The target is an extensin-like C-terminal domain-containing protein from Gammaproteobacteria.

Target sequence: MADDRAGCLAALDTVPGGELHYTPLADYSPTASCPLSNIVRMQSSGVAFNQSFVASCPMALAWVMYERHALQPAAEEIMGSRVSQVNHVGSFACRNVYGRETGRRSEHATAEALDVVGFVFENSQRVTLINHWDDEGETGEFLRAARDGACNTFGNVLGPDYNAAHADHFHMGMRGFRLCR

Starting binder sequence: MGLTLEEIQEAIKKAKEKGKLDKTVEFVKNNSAGKYVDKVKNNSFTEKEIKEHQLDIMFIYKHIKRILAQ

The two are predicted to dock like this:
């Protein structure tokens, strides 16, 4: 799937026509160490985004599967309302893990991760990881279900329970580290 | 492109061979893909279903691949 651009785009096109808006992008390498291939710009899905973002096509697929099978069901069941907007702090950033000068290249360097910080619901509720992760009521329950559901479609999900650097977001990455914290 | 009939059929076959079909069915029952329980049990998806419901069947496929990698 990651190496099958045509197959990946065809799968994205099965999302009902009014829900997904994306633009396929040509390969792009802002520096030699951050080659982007098989990428799209995600404008919106069944939710609005606070800003568009570049994603590898496999990550865009993981997102739309997540939204359909985990995020919106959890929102409806737990919060009594669908999510209308997802707030994030981006996908692509040309950096190593933890911003180091050397070492393992971040999933963000190949647009293979999205950092989600919060959700706006159709009923106007707003939930953020920084403020609500430790809530004992429905908002905390929702955030934990949202994390757990992402682990079914992404390769690894790192949130507030992983470490302090993730206190305010979910890192939803495509690499097969199989972490779900 | 996308997920093929052969890919989902082979994944279900491997799950059955490795004794993981019951775990797969339980996942499908307990998630928003529950209408596909019998299709997974009987390995009976069709090409038409895959084309029309690709996101749902891909969701099931990715879970099978995750279980098989454990």
């Amino acid at each position: 799937m990651a190496d099958d651009r045509a197959g990946c785009l065809a799968a994205l096109d099965t999302v009902p026509g009014g829900e997904l808006h994306y633009t396929p992008l040509a390969d792009y390498s802002p520096t030699a160490s951050c080659p982007l291939s098989n990428i799209v710009r995600m404008q919106s899905s069944g939710v609005a985004f606070n800003q568009s973002f570049v994603a590898s096509c496999p990550m865009a697929l993981a997102w739309v599967m997540y939204e359909r099978h985990a995020l919106q069901p959890a929102a409806e069941e737990i919060m009594g309302s669908r999510v209308s907007q997802v707030n994030h702090v981006g996908s692509f950033a040309c950096r190593n893990v933890y911003g180091r000068e050397t070492g393992r290249r971040s999933e963000h360097a190949t647009a293979e991760a999205l950092d989600v910080v919060g959700f706006v619901f159709e009923n106007s509720q707003r939930v953020t990881l920084i403020n609500h992760w430790d809530d004992e009521g429905e908002t905390g329950e929702f955030l934990r279900a949202a994390r757990d559901g992402a682990c079914n479609t992404f390769g690894n999900v790192l949130g507030p329970d992983y470490n302090a650097a993730h206190a305010d977001h979910f890192h939803m990455g495509m690499r097969g580290f199989r972490l779900c914290r | 492109m996308g997920l093929t009939l052969e890919e989902i059929q082979e994944a279900i076959k491997k799950a059955k061979e490795k004794g993981k079909l019951d775990k797969t069915v339980e996942f499908v029952k307990n998630n928003s893909a529950g209408k596909y329980v019998d299709k997974v049990k009987n390995n009976s998806f069709t090409e038409k279903e895959i084309k029309e419901h690709q996101l749902d069947i891909m969701f099931i496929y990715k879970h099978i691949k995750r279980i098989l990698a454990q």

All structures and outcomes here came from a structure prediction model, and none was tested experimentally.

The first mutant, D56E, was by the model's reckoning a weaker binder than the parent sequence. On the binder's fifth helix, D56 had formed a salt bridge with target R68 and a hydrogen bond to target H69. Glutamate kept the charge, but the mutant could not be placed reliably. In this particular pose, there may have been little room for the extra methylene.

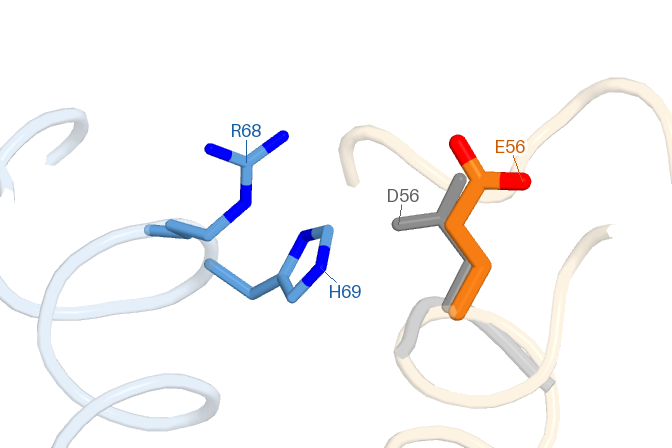
D56E beside target R68 and H69, with the old side chain in gray, the new one in orange and target residues in blue. Throughout, dashed lines are the polar contacts of just the one model drawn; the text counts only contacts that most of the models share.

In this model, M1V with L55Q appeared to leave the binder far worse at binding. Binder M1 had rested on target G7, and L55, on the fifth helix, on target V15 and V64. No convincing complex emerged. A polar amide against those valines seemed the likelier problem, though the edits were not separated.

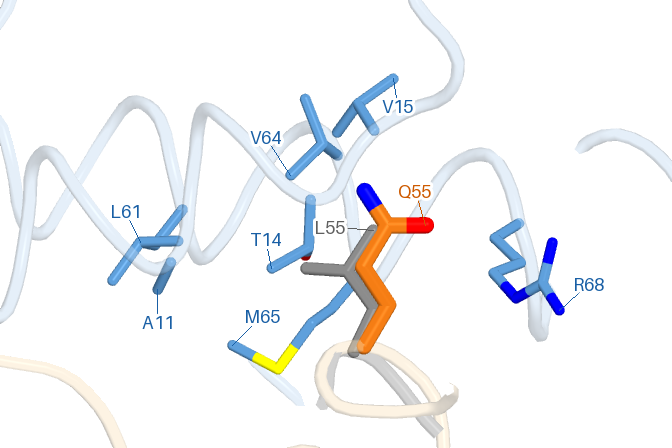
L55Q, overlaid on the earlier pose, near target V15, L61 and V64.

Q54L with F59I, scored against the target, gave a predicted loss in affinity. Binder Q54 had lain against target A11, and F59 against target H69 and T153. The binding mode became uncertain. Both new side chains were hydrophobic, which suggested that shape mattered too, since branched isoleucine is a poor copy of a flat ring.

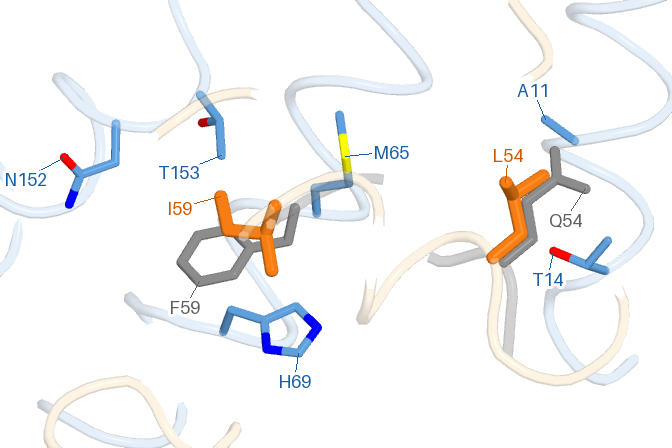
F59I and Q54L with target A11, H69 and T153.

The model rated F59E with K62R a much weaker binder than the parent sequence, and found no dependable pose. Glutamate put a charge where the binder's ring had packed, while arginine enlarged a lysine that had lain along target M65 and T153. Either could have disturbed this largely uncharged patch.

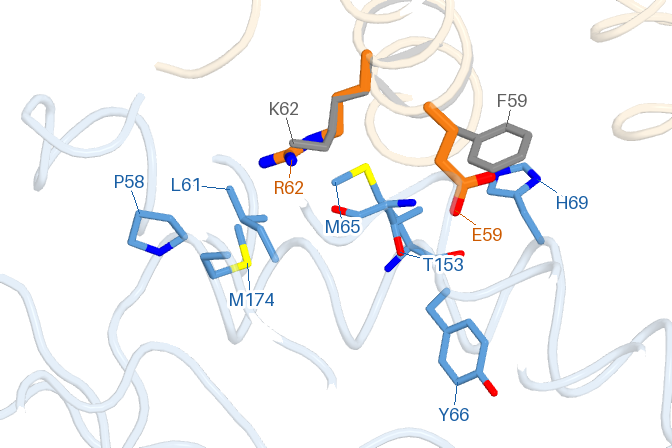
K62R and F59E, overlaid on the earlier pose, near target M65, H69 and T153.

K23E with K62I appeared, in the model, to make the binder far better at binding, and this mutant became the parent sequence. The pose shifted. Binder I62 now packed against target C8 and P58, and E23, on the second helix, met target F177, where the lysine had had no regular partner. Binder L55 gained target L61, and M58 gained target G7 and C8. The binder gave up the D56 salt bridge to R68, the S32 hydrogen bond to H69 and the F27 packing on N152. I suspected that removing the charge at 62 let the helix settle onto nonpolar surface, but neither edit was tested alone.

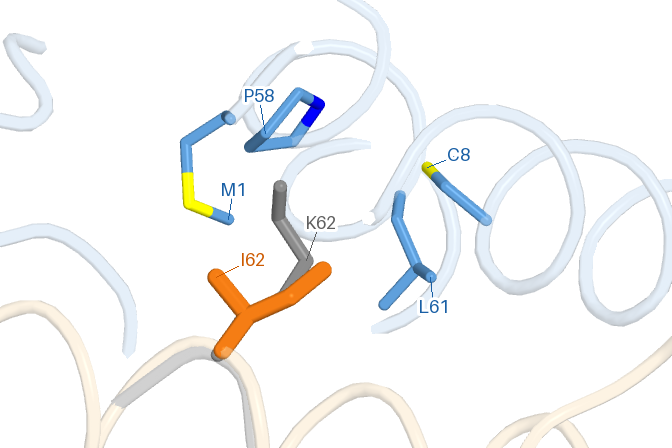
K62I, with the old binder overlaid on the new pose, near target M1, C8, P58 and L61.

For H53Y with M58F, the prediction was a large loss in affinity. Neither side chain at binder loop position 53 engaged the target consistently. F58 met the same target residues as methionine had, G7, C8, A11 and L61, but binder Y61 lost its packing on target D4, and binder K65 its salt bridge there. The rigid ring may have propped the helix away from that loop.

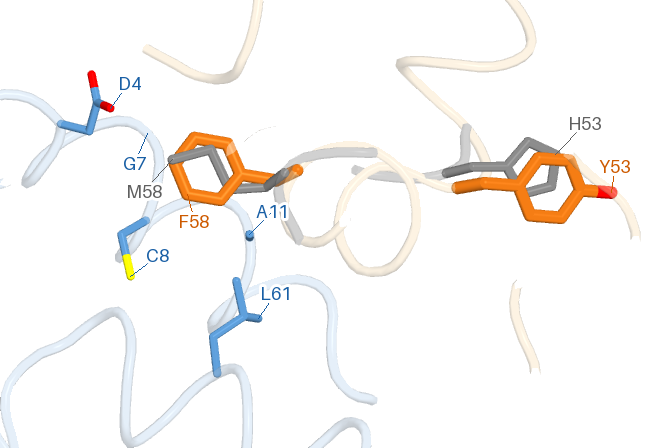
M58F and H53Y with target D4, G7, C8, A11 and L61.

By the model's reckoning, F27Y with L55A bound far more weakly than the parent sequence. Binder F27 had only grazed the target, whereas L55 had nestled among target A11, V15, L61, M65 and R68. The mutant had no trustworthy pose. Alanine probably left that hollow unfilled, although the tyrosine could have contributed.

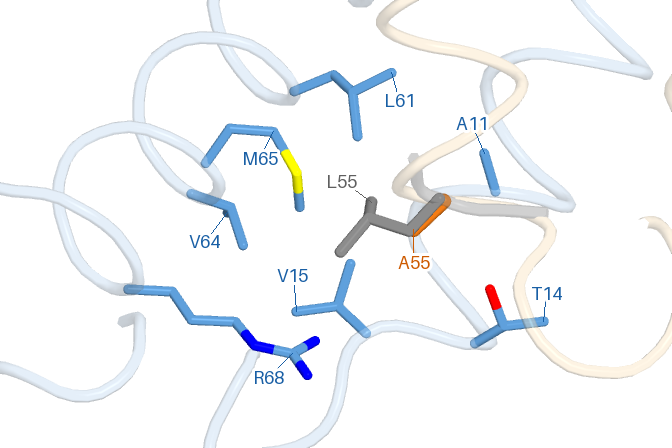
L55A among target A11, V15, L61, M65 and R68.

Y61D left the binder much worse at binding in this model. Binder Y61 had both packed against target D4 and hydrogen-bonded to it, and with aspartate the model could not settle on a complex. The edit removed the ring and hydroxyl and brought one carboxylate toward another, so repulsion plausibly added to the damage.

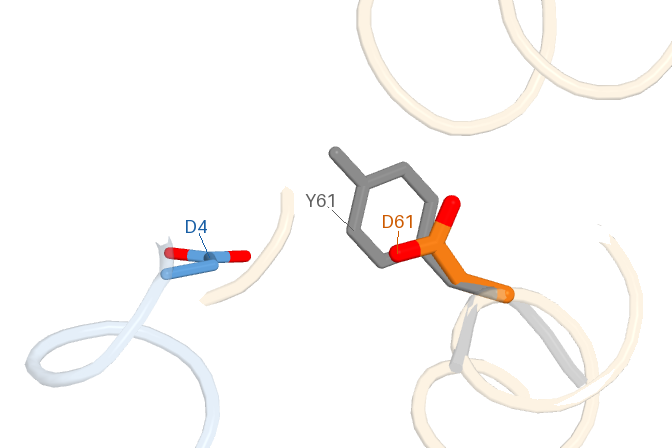
Y61D beside target D4.

F59V brought a large predicted loss in affinity. Since the shift, binder F59 had covered target L61, A62, M65 and T153, bridging two helices. Valine was presumably too short to span them, and it is also a poorer helix former. This single edit was enough to put the pose in doubt.

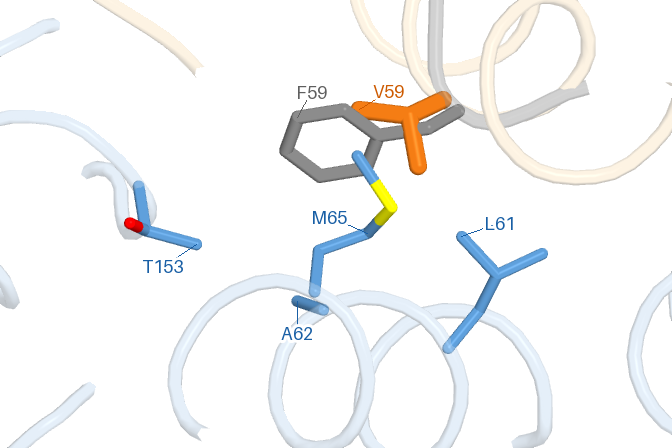
F59V, overlaid on the earlier pose, with target L61, A62, M65 and T153.

The model judged S32G a stronger binder than the parent sequence, and it was carried forward. In the loop after the binder's second helix, serine had leaned on target H69, which glycine only brushed. Farther away, binder R66 gained a hydrogen bond to the backbone of target F154. A smaller, more flexible residue may have let the binder seat more comfortably.

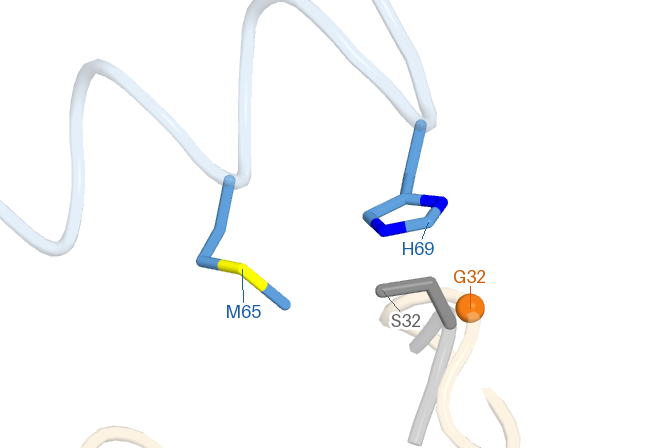
S32G near target M65 and H69.

M58Q appeared to make the binder far worse at binding in the model. Glutamine still reached target G7, C8, A11 and L61, and binder L55 even added target V64 and R68, but binder Y61 lost its hydrogen bond to target D4. The likely cost was burying an amide on a nonpolar surface. Similar length was apparently no substitute for methionine's hydrophobicity.

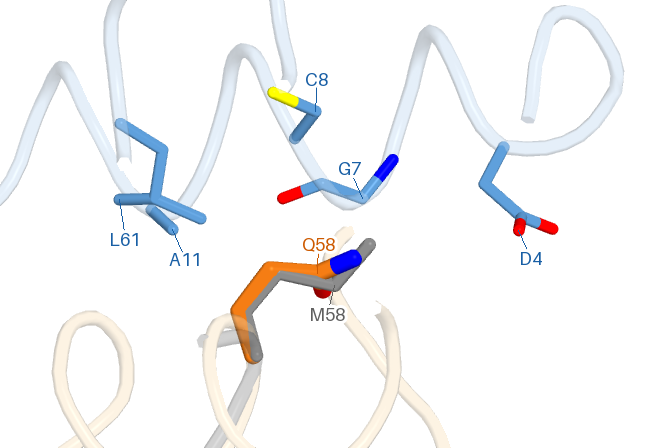
M58Q with target D4, G7, C8, A11 and L61.

Scored against the target, L3F with Q54S showed a large drop in predicted affinity. Binder L3 had skimmed target G7, and Q54 had packed against target T14, but neither replacement held a contact. Binder M58 also lost target C8 and L61, and Y61 lost its hydrogen bond to target D4. One or both edits seemed to have loosened the fifth helix well beyond the edited sites.

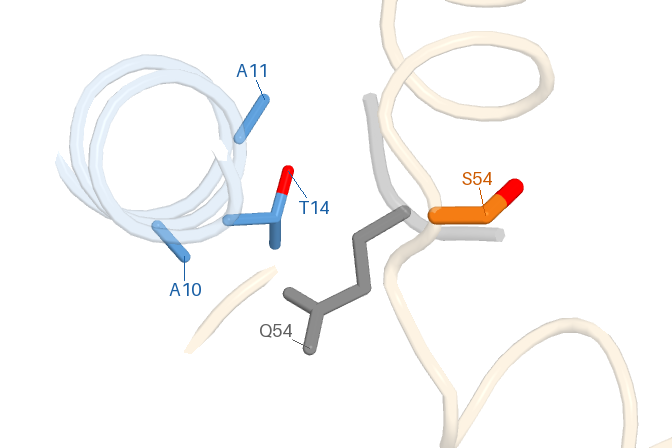
Q54S beside target A10, A11 and T14.

G32N with F59M was computed to be a much weaker binder than the parent sequence, with no well-defined placement. Asparagine restored a side chain near target H69, where removing one had helped. Methionine offered a flexible chain in place of the broad ring over target L61, A62, M65 and T153. Both were plausible culprits.

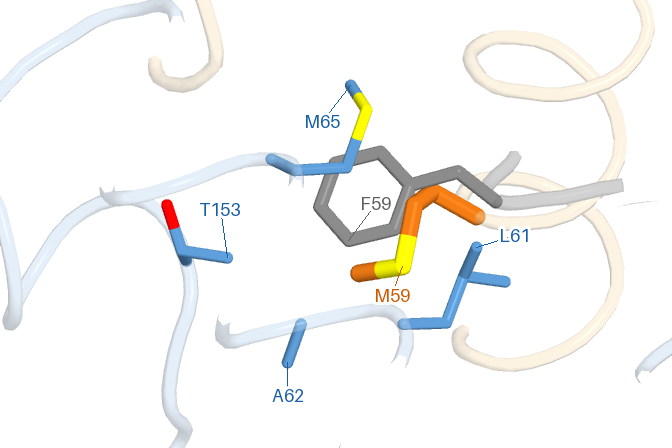
F59M with target L61, A62, M65 and T153.

D56E, now made in the current parent sequence, left the binder better at binding in this model and was kept. Binder D56 had been making only glancing contact with target M65, whereas E56 formed a salt bridge with target R68. Binder Q54 gained target A11, while L55 lost it and E23 let go of target F177. The same edit had hurt when aspartate already reached R68. After the shift, the extra methylene apparently closed a gap.

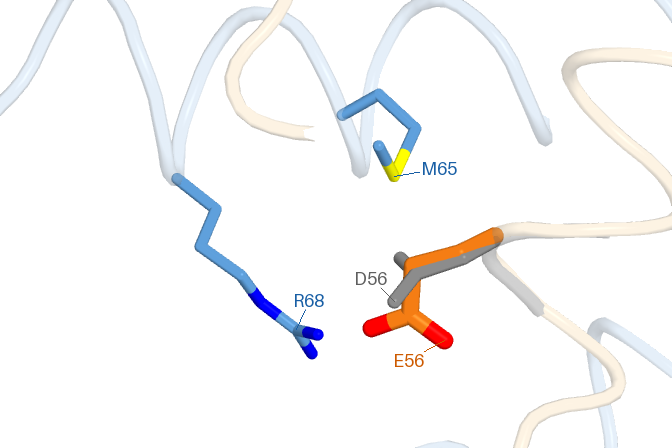
D56E with target M65 and R68.

N30F with R66A gave a large predicted loss in affinity. Binder R66 had packed against target M1 and M174 and hydrogen-bonded to the backbone of F154 and M174, and alanine kept none of this. Binder F30 still met target N152, but its neighbor N31 lost its hold on target T153, and the E56 salt bridge broke. New contacts from binder E23 and F27 did not make up the difference. With both regions disturbed, the blame could not be divided.

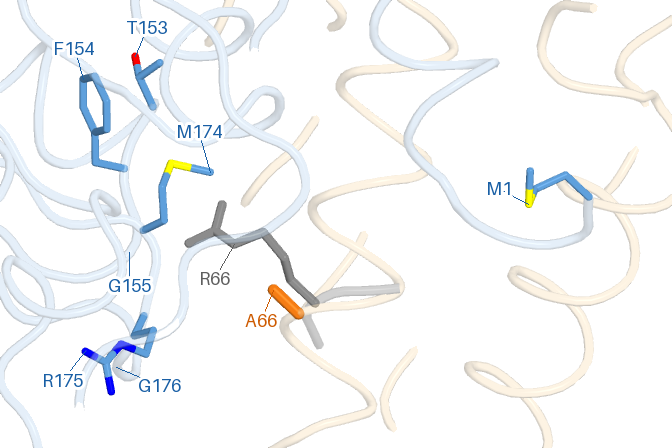
R66A near target M1, F154 and M174.

By the model's reckoning, G2E bound more weakly than the parent sequence. Near the binder's N terminus, both glycine and glutamate made only marginal contact with target G7 and A10, and binder E23 regained target F177. The contacts did not explain the loss.

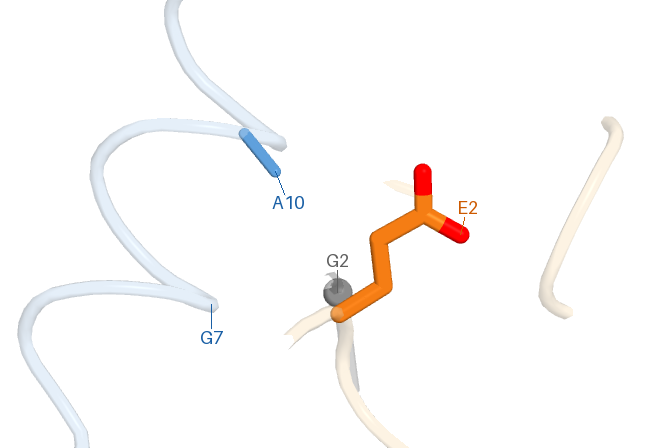
G2E beside target G7 and A10.

In this model, F27Y with R66M made the binder worse at binding. Y27 packed against target F154 and R178, and other contacts appeared, including a hydrogen bond from binder H63 to the backbone of target T153. M66 stayed against target M174, but its side chain could not donate arginine's hydrogen bonds, and the E56 salt bridge was lost as well. The added contacts seemed not to repay those polar interactions, though the two edits remained confounded.

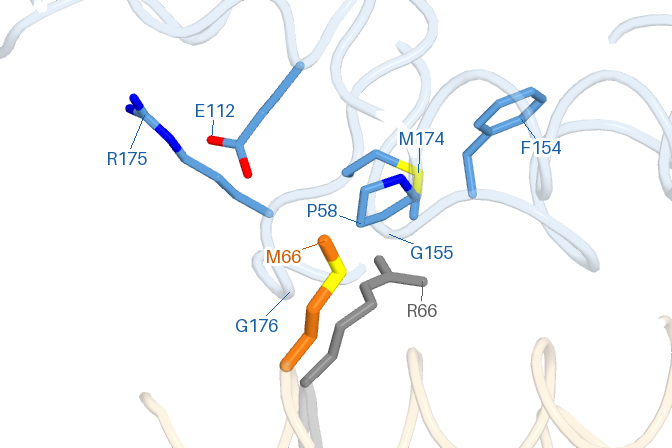
R66M near target F154, G155 and M174.

N31L was predicted to lose affinity. On the binder's second helix, N31 had hydrogen-bonded to target T153 and the backbone of N152. Leucine packed against target M65 and T153 but made neither bond. Binder L55 and E56 picked up some packing, while the salt bridge to target R68 again disappeared. This site appeared to need an amide's hydrogen bonds more than extra nonpolar surface.

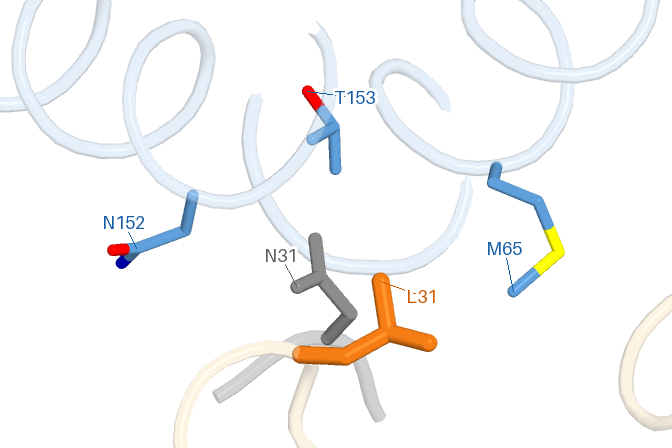
N31L with target M65, N152 and T153.

The best design overall carried K23E, S32G, D56E and K62I. It was predicted to bind far better than the starting sequence, and the model was confident of its interface.

Final binder sequence: MGLTLEEIQEAIKKAKEKGKLDETVEFVKNNGAGKYVDKVKNNSFTEKEIKEHQLEIMFIYIHIKRILAQ

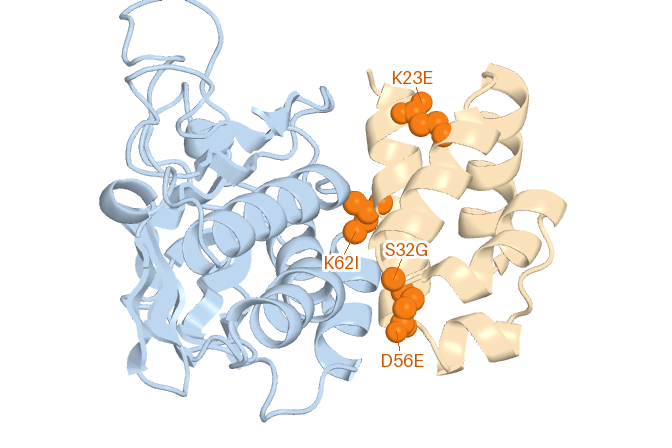
The final complex, with the target in pale blue, the binder in pale orange and the side chains that differ from the start as orange spheres.

For this target, the predictions favored a helix with a well-fitted hydrophobic face. That meant binder L55 against target V15, L61 and M65, flexible M58 over target G7, C8, A11 and L61, and the ring of F59 across target L61, A62, M65 and T153. Binder I62, beside target M1 and P58, completed the face, though its benefit was seen only together with K23E. Mutants with smaller or polar residues at 55 or 59 fared badly, as did those with glutamine or phenylalanine at 58.

Around that core, the model preferred polar side chains long enough to reach their partners: binder Y61 and K65 for target D4, E56 for target R68, R66 for the backbone of target F154 and M174, and N31 for target N152 and T153. It also favored glycine at binder position 32, and every mutant replacing Q54, which lay along target A11 and T14, did worse. The predictions argued against placing an acid opposite target D4, trading hydrogen bonds for extra packing, or assuming that an edit would behave the same way once the pose had moved.